# Mutating a minibinder against a RimJ/RimL acetyltransferase

The target is a protein N-acetyltransferase of the RimJ/RimL family, from Roseobacteraceae.

Target sequence: MRAPVLETTRLFLRRPTQSDIGSLLARLRAGAPRLSTAPLCGPRALAQTVPIVCQWDLCGTGLFAVLAKGCDEPLGLAGPWHATGWQEPELGWLFWDTADADTLAPEAVHAARDFAARGLGWREIVSLVDAEDRRSAALARSCGAIGDPFCDDGTEALVFRHPVPARSGGWRRAA

Starting binder: GPESLSRVVFFFRDFMEEELDGVVAYFPDQTVEYALRVLRERAGTEENRRILEWYERQMEKRNA

Structure prediction before any mutation:
Amino acid sequence: MRAPVLETTRLFLRRPTQSDIGSLLARLRAGAPRLSTAPLCGPRALAQTVPIVCQWDLCGTGLFAVLAKGCDEPLGLAGPWHATGWQEPELGWLFWDTADADTLAPEAVHAARDFAARGLGWREIVSLVDAEDRRSAALARSCGAIGDPFCDDGTEALVFRHPVPARSGGWRRAA
Amino acid sequence: GPESLSRVVFFFRDFMEEELDGVVAYFPDQTVEYALRVLRERAGTEENRRILEWYERQMEKRNA
Repeated sequence: MRAPVLETTRLFLRRPTQSDIGSLLARLRAGAPRLSTAPLCGPRALAQTVPIVCQWDLCGTGLFAVLAKGCDEPLGLAGPWHATGWQEPELGWLFWDTADADTLAPEAVHAARDFAARGLGWREIVSLVDAEDRRSAALARSCGAIGDPFCDDGTEALVFRHPVPARSGGWRRAA
Repeated sequence: GPESLSRVVFFFRDFMEEELDGVVAYFPDQTVEYALRVLRERAGTEENRRILEWYERQMEKRNA
């Protein structure tokens, strides 16, 4: 089965290519400004490229590269992602700090969340956001997620719980 | 796939010093195991063996 490709009005979400991973590494190393879920927002983000690649190899899903239609350079990443060891399934994202990304990030998050709920059957979906990252929190809230504080060993985060669409498929089979 | 992970391995070869110390502690278990397998398969050069050895030490710190 080939990797899933998601399409919205303005976006494609697809498995990151080797070129996308190279560009991701280069931008993270340069400290390019961005908004993201934890742990993609801090100095550990560079190392998270290993889990990003490995999850796709192991699971056939993960953080999608997010592309505006007609553009070859991804705006960022969004998708199901188990990087923190949180016990509930995680939705992660990273969007570069550009005007296009600010406009399109909510559409990407909605698509990735819908894939996790409908395509993967997730009934609980969370995103972890650094408590001081107001832009990432605003994105989560704009997508309808509700954030609660969480503190572990002096590290503060918000745990955003996403609204999960009801599963399509309440049909009954006629024999 | 393995080609993308190979690019990340080449990147870590250049940056396995203090900048990346302790990072494996934050990997999911299945990531740790899969990356180890790939690094072992690619350990045919001295440079890649150094990266594998560094990675194995990072795994020990994860378990400490």

Every structure and binding outcome here is a prediction from computer modelling, and none has been measured.

## Y26N/P28F

The loop mutations Y26N/P28F sharply reduce predicted binding. In the starting binder, Tyr26 rests against target Arg44 and Pro28 against target Pro51. The variant cannot be placed reliably on the target, so its contacts are unknown. Losing either the aromatic ring or proline's backbone stiffness could be responsible. The starting sequence remains the working design.

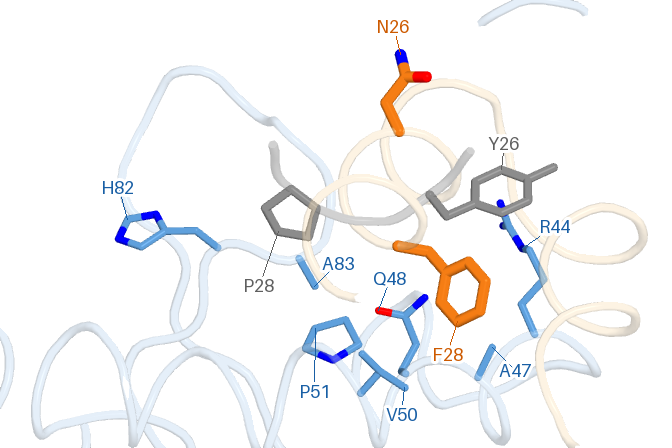
Y26N/P28F laid onto the earlier pose near target Arg44 and Pro51, with old side chains in gray, new ones in orange and target residues in blue. Throughout, dashed lines are the polar contacts of just the one model drawn; the text goes by what most predictions agree on, which may be fewer bonds.

## R7I/F11L

With R7I/F11L in the binder's first helix, predicted affinity increases. Arg7 touches only target Gln18, whereas Ile7 also reaches Ile21 and Val53. Phe11 lies against target Leu25, and Leu11 keeps that contact while adding Ile21, Thr49, Val50 and Val53.

Nearby, binder Phe10 and Asp14 gain contacts, though Pro28 leaves target Pro51. Branched aliphatic side chains seem to fit this largely nonpolar surface, but neither mutation can be credited alone. This variant becomes the working design.

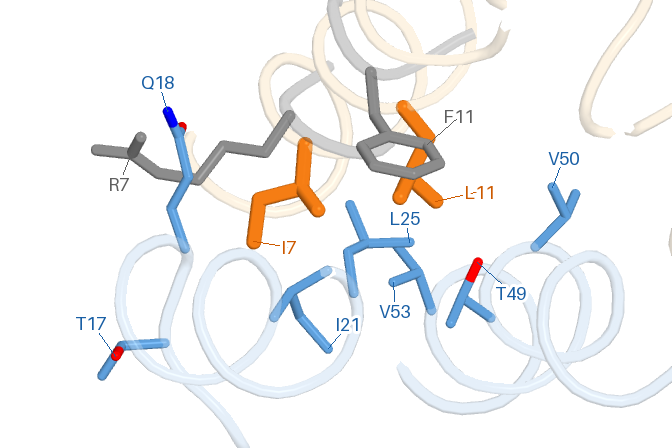
R7I/F11L, with the old binder laid onto the new pose, beside target Gln18, Ile21, Leu25, Val50 and Val53.

## V8E

V8E, also in helix 1, is predicted to destabilize the complex severely. Binder Val8 only grazes target Val53, Cys54 and Asp57, and Glu8 finds no lasting partner. Its neighbours Ile7 and Phe10 lose contacts too. A carboxylate probably sits poorly between nonpolar side chains and another acid. Val8 stays.

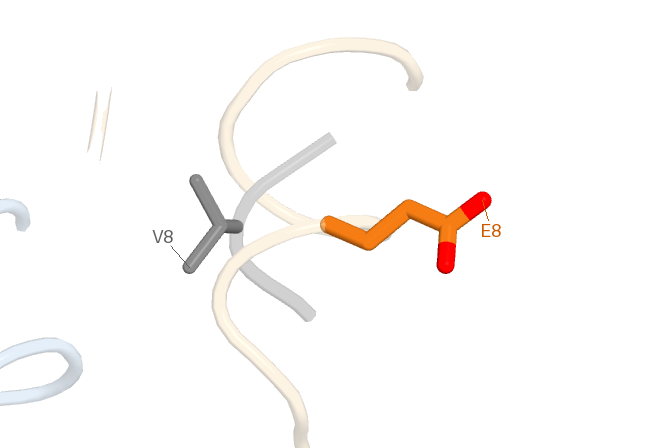
V8E, with the old binder laid onto the new pose and no target residue close enough to draw.

## L11I/F12Y

The modelled interaction gets much weaker with L11I/F12Y in helix 1. Binder Ile11 holds on to target Ile21, Thr49 and Val50 but loses Leu25 and Val53. Tyr12 meets target Val50 just as Phe12 does, while binder Glu19 slips off target Leu46. The cost could come from isoleucine's different branching or from accommodating tyrosine's hydroxyl. Neither mutation is kept.

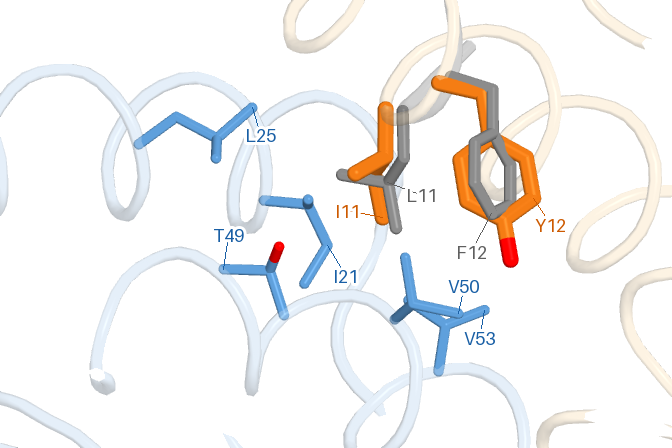
L11I/F12Y against target Ile21, Leu25, Thr49, Val50 and Val53.

## S4H/Y34V

S4H/Y34V alters helices 1 and 2, and is expected to be a far weaker binder. In the working design, Ser4 lightly touches target Arg15 and Asp57. Tyr34 lies across target Cys54, Asp57 and Leu58 and hydrogen-bonds to that aspartate.

No dependable bound structure emerges for the variant. Valine lacks tyrosine's reach and hydroxyl, although the bulkier histidine may also contribute. Both mutations are dropped.

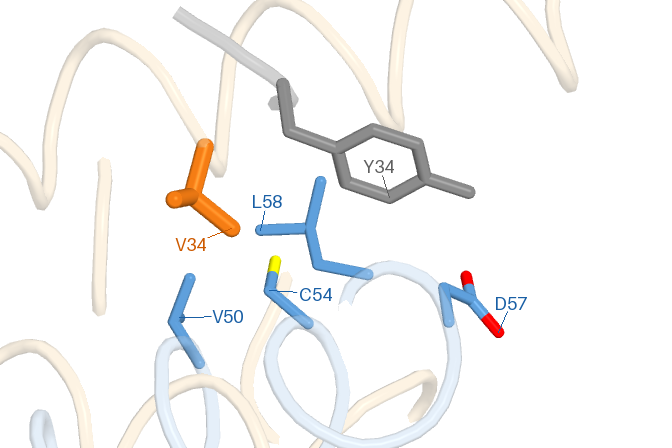
Y34V laid onto the earlier pose near target Cys54, Asp57 and Leu58.

## E19K

Predicted affinity decreases steeply with the loop mutation E19K. Binder Glu19 forms a salt bridge with target Arg29 and leans on Leu46. The variant's position on the target is uncertain, but reversing the charge likely replaces attraction to the arginine with repulsion. The working design keeps Glu19.

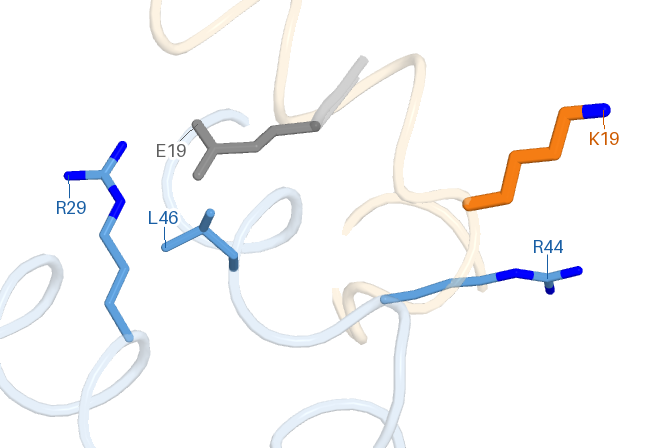
E19K laid onto the earlier pose near target Arg29, Arg44 and Leu46.

## Y26E

Y26E, further along the loop, greatly reduces predicted binding. Binder Tyr26 both lies against target Arg44 and hydrogen-bonds to it. Glu26 stays in contact and forms a salt bridge there.

Elsewhere, however, binder Glu19 loses its bridge to target Arg29, and Phe10 and Phe15 part from target Gln18 and Leu25, respectively. The new charge pair apparently cannot repay the loss of the ring and these distant contacts. Tyr26 is retained.

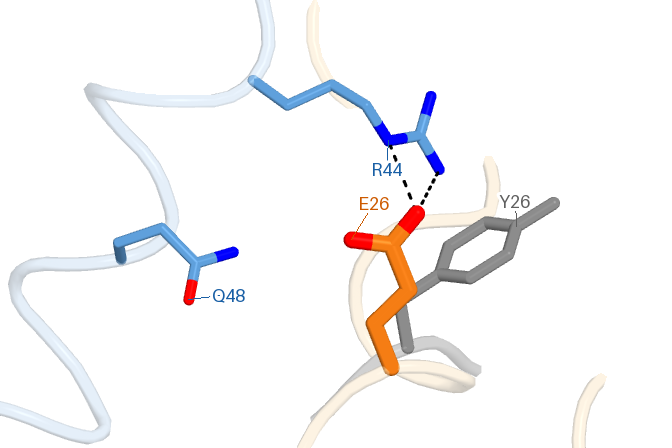
Y26E beside target Arg44 and Gln48.

## F27S

The loop variant F27S is predicted to destabilize the complex heavily. Binder Phe27 covers a nonpolar patch formed by target Ala47, Val50 and Pro51. With serine there, the model settles on no convincing arrangement, presumably because a small polar side chain leaves that patch uncovered. The mutation is set aside.

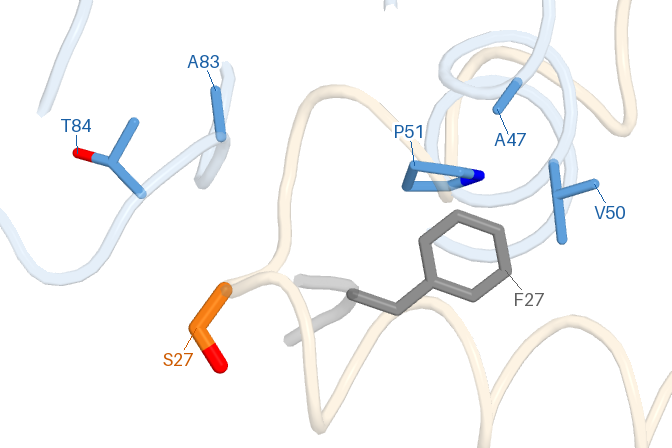
F27S laid onto the earlier pose over target Ala47, Val50 and Pro51.

## S4A

S4A, early in helix 1, makes the modelled interaction far weaker. Binder Ser4 merely brushes target Arg15 and Asp57, yet the alanine variant has no trustworthy bound structure. Such light contacts do not explain so large an effect. The hydroxyl may matter to this charged corner of the target or to the start of the binder's helix. Ser4 remains.

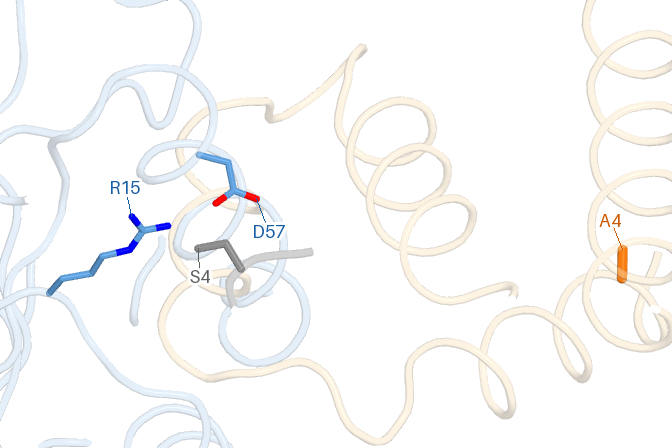
S4A laid onto the earlier pose near target Arg15 and Asp57.

## T31S/Y34N

Predicted binding is greatly reduced by T31S/Y34N in helix 2. Binder Thr31 sits against target Val50, Pro51 and Cys54, while Tyr34 covers target Cys54 and Leu58 and hydrogen-bonds to Asp57. The variant cannot be positioned with confidence. Both replacements can still form hydrogen bonds but are smaller, which suggests that reach and nonpolar surface matter here. Neither is carried forward.

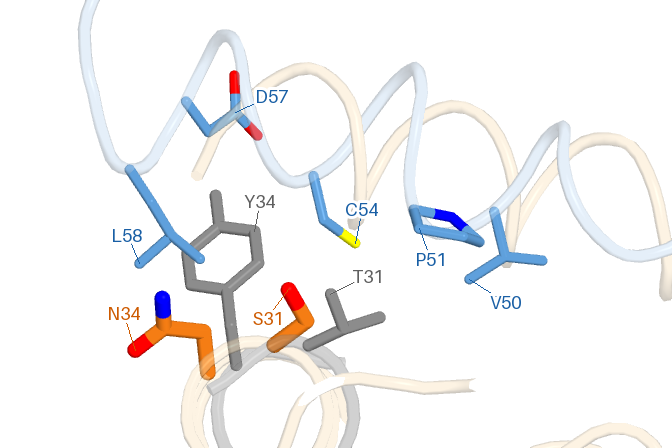
T31S/Y34N laid onto the earlier pose near target Val50, Pro51, Cys54, Asp57 and Leu58.

## L5E

L5E in helix 1 improves predicted binding. In the working design, Leu5 has no consistent target partner. Glu5 lies near target Asp57, a pairing of like charges that does not itself explain the gain.

A shift in seating may be the reason. The backbone of binder Gly1 now hydrogen-bonds to target Asp57, Tyr26 reaches target Ala47, and Pro28 returns to target Pro51, although binder Leu11, Asp14 and Phe15 give up some contact. L5E joins the working design.

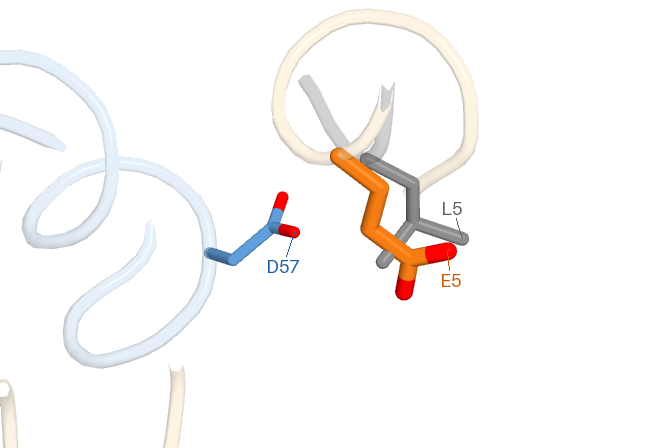
L5E next to target Asp57.

## D14L/V23Y/Y26Q

Spanning helix 1 and the loop, D14L/V23Y/Y26Q is expected to be a weaker binder. Leu14 preserves Asp14's contact with target Leu25 but loses the salt bridge to Arg29, which binder Glu18 now engages. Tyr23 touches target Leu46 as well as Ala47, Val23's partner. Gln26 retains Tyr26's contact with target Arg44 but misses Ala47.

Losing the acid or the ring may outweigh the added contacts, though the effects cannot be separated. The working design is unchanged.

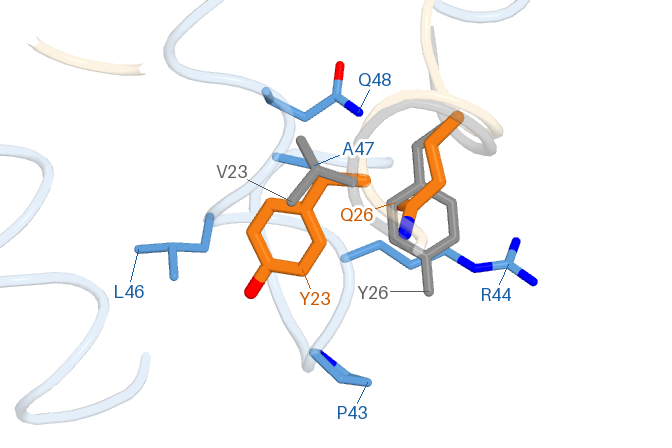
V23Y/Y26Q near target Arg44, Leu46 and Ala47.

## G1S/L11I/F15Y

G1S/L11I/F15Y, at the N-terminus and in helix 1, leaves predicted binding about the same. Binder Ser1 adds a hydrogen bond to target Asp57. Tyr15 keeps Phe15's contact with target Val50, reaches Leu46, and hydrogen-bonds to Thr49 and the Leu46 backbone. Meanwhile, binder Ile11 loses target Leu25, and Phe27 loses target Ala47.

Gains and losses may cancel. Since Ile11 is tolerated in this company, it cannot simply be blamed for the L11I/F12Y result. The variant is not adopted.

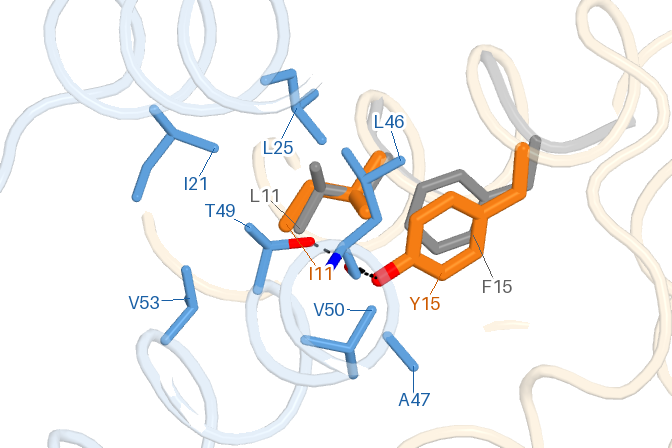
L11I/F15Y among target Ile21, Leu25, Leu46, Thr49 and Val50.

## G1S

With G1S alone, predicted affinity is essentially unchanged. Binder Gly1 already hydrogen-bonds to target Asp57 through its backbone, and serine adds a side-chain bond to the same residue. At a chain end, where water competes for polar groups, that extra bond may be worth little. The working design stays as it is.

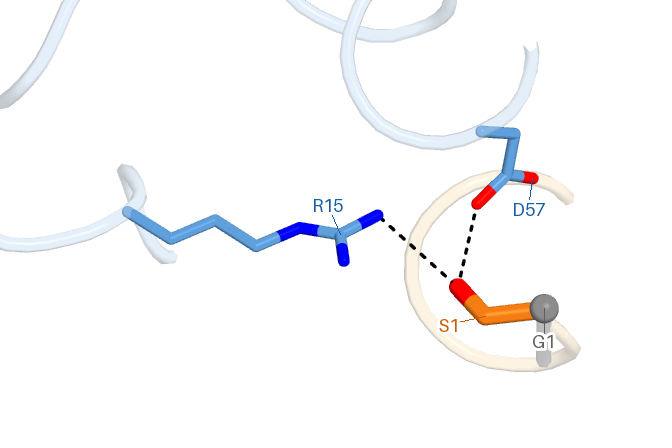
G1S beside target Arg15 and Asp57.

## G1S/F12I/A35V

G1S/F12I/A35V, which changes the N-terminus and helices 1 and 2, is predicted to stabilize the complex. Binder Ser1 again adds its bond to target Asp57. Ile12 touches target Val50 more lightly than Phe12 does, and Val35 just reaches target Val50 and Cys54, where Ala35 has no regular contact.

Because G1S alone is neutral, the gain probably involves F12I, A35V or both. Their faint contacts offer little explanation, though better packing within the binder is possible. All three mutations enter the working design.

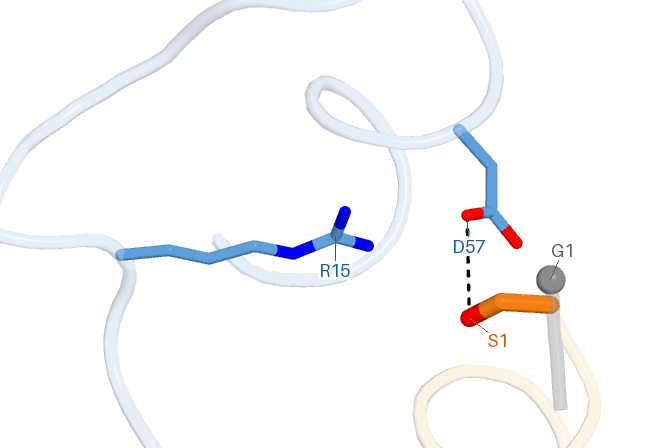
The G1S site of this variant, with target Arg15 and Asp57.

## F10I/F15S

The helix 1 pair F10I/F15S causes a large decrease in predicted affinity. Binder Phe10 skims target Leu25, and Ile10 skims Gln18 instead. Phe15 presses against target Val50, whereas Ser15 has no stable partner. Binder Asp14 also leaves target Leu25, and Tyr26 leaves target Ala47 while gaining a hydrogen bond to Arg44.

The missing ring at position 15 is a plausible cause, but it is not tested alone. Both phenylalanines stay.

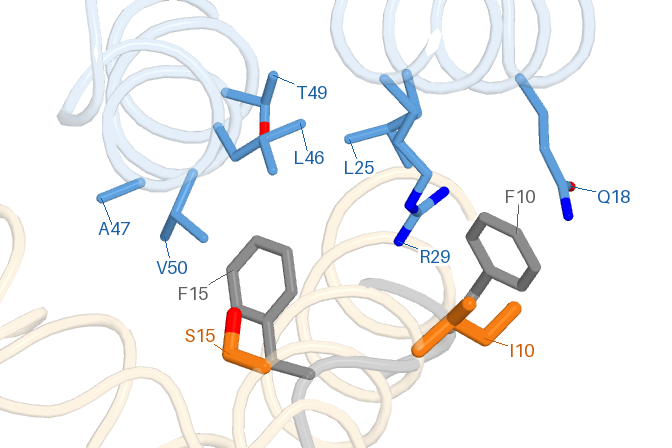
F10I/F15S near target Gln18, Leu25, Leu46 and Val50.

## The best design

The best design carries G1S/L5E/R7I/F11L/F12I/A35V and is expected to be a much stronger binder than the starting sequence.

Final binder: SPESESIVVFLIRDFMEEELDGVVAYFPDQTVEYVLRVLRERAGTEENRRILEWYERQMEKRNA

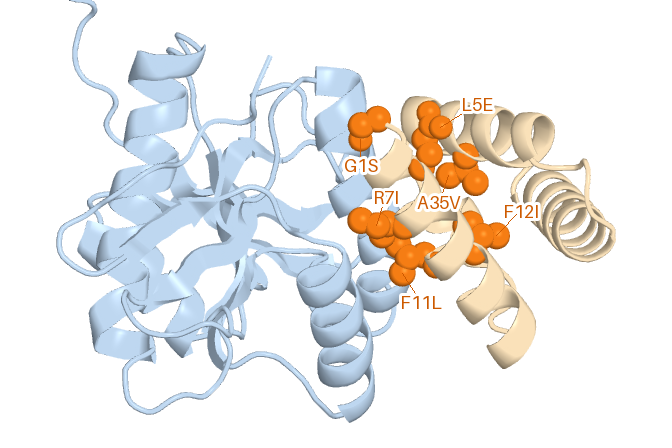
The whole final complex, with the target in pale blue, the binder in pale orange and side chains that differ from the start as orange spheres.

## What this target wants from a binder

The predictions favor nonpolar coverage of the target's helices. Binder Ile7, Val8 and Leu11 supply aliphatic side chains to the surface around target Ile21, Val50 and Val53. Larger rings extend that coverage: binder Phe15 meets target Val50, Phe27 covers target Ala47, Val50 and Pro51, and Tyr26 lies along target Arg44. Binder Tyr34 combines contact with target Cys54 and Leu58 with a hydrogen bond to Asp57. Single mutations support the choices at positions 8, 26 and 27, while the others rest on combined changes, as do Ile12 and Val35.

Around that core, the predictions favor particular polar groups. Target Arg29 suits an acidic partner, with the clearest evidence at binder position 19, although Asp14 makes the salt bridge in the final model. Binder position 4 prefers serine, which ends up hydrogen-bonded to target Arg15, and position 5 does better with glutamate than leucine despite the nearby target Asp57.

In the binder, the predictions argue against an acid at position 8 or 26, a positive charge at 19, and small replacements for the rings at 15, 27 and 34. They also caution against trading established packing for a new salt bridge, since an added polar contact does not by itself raise predicted affinity.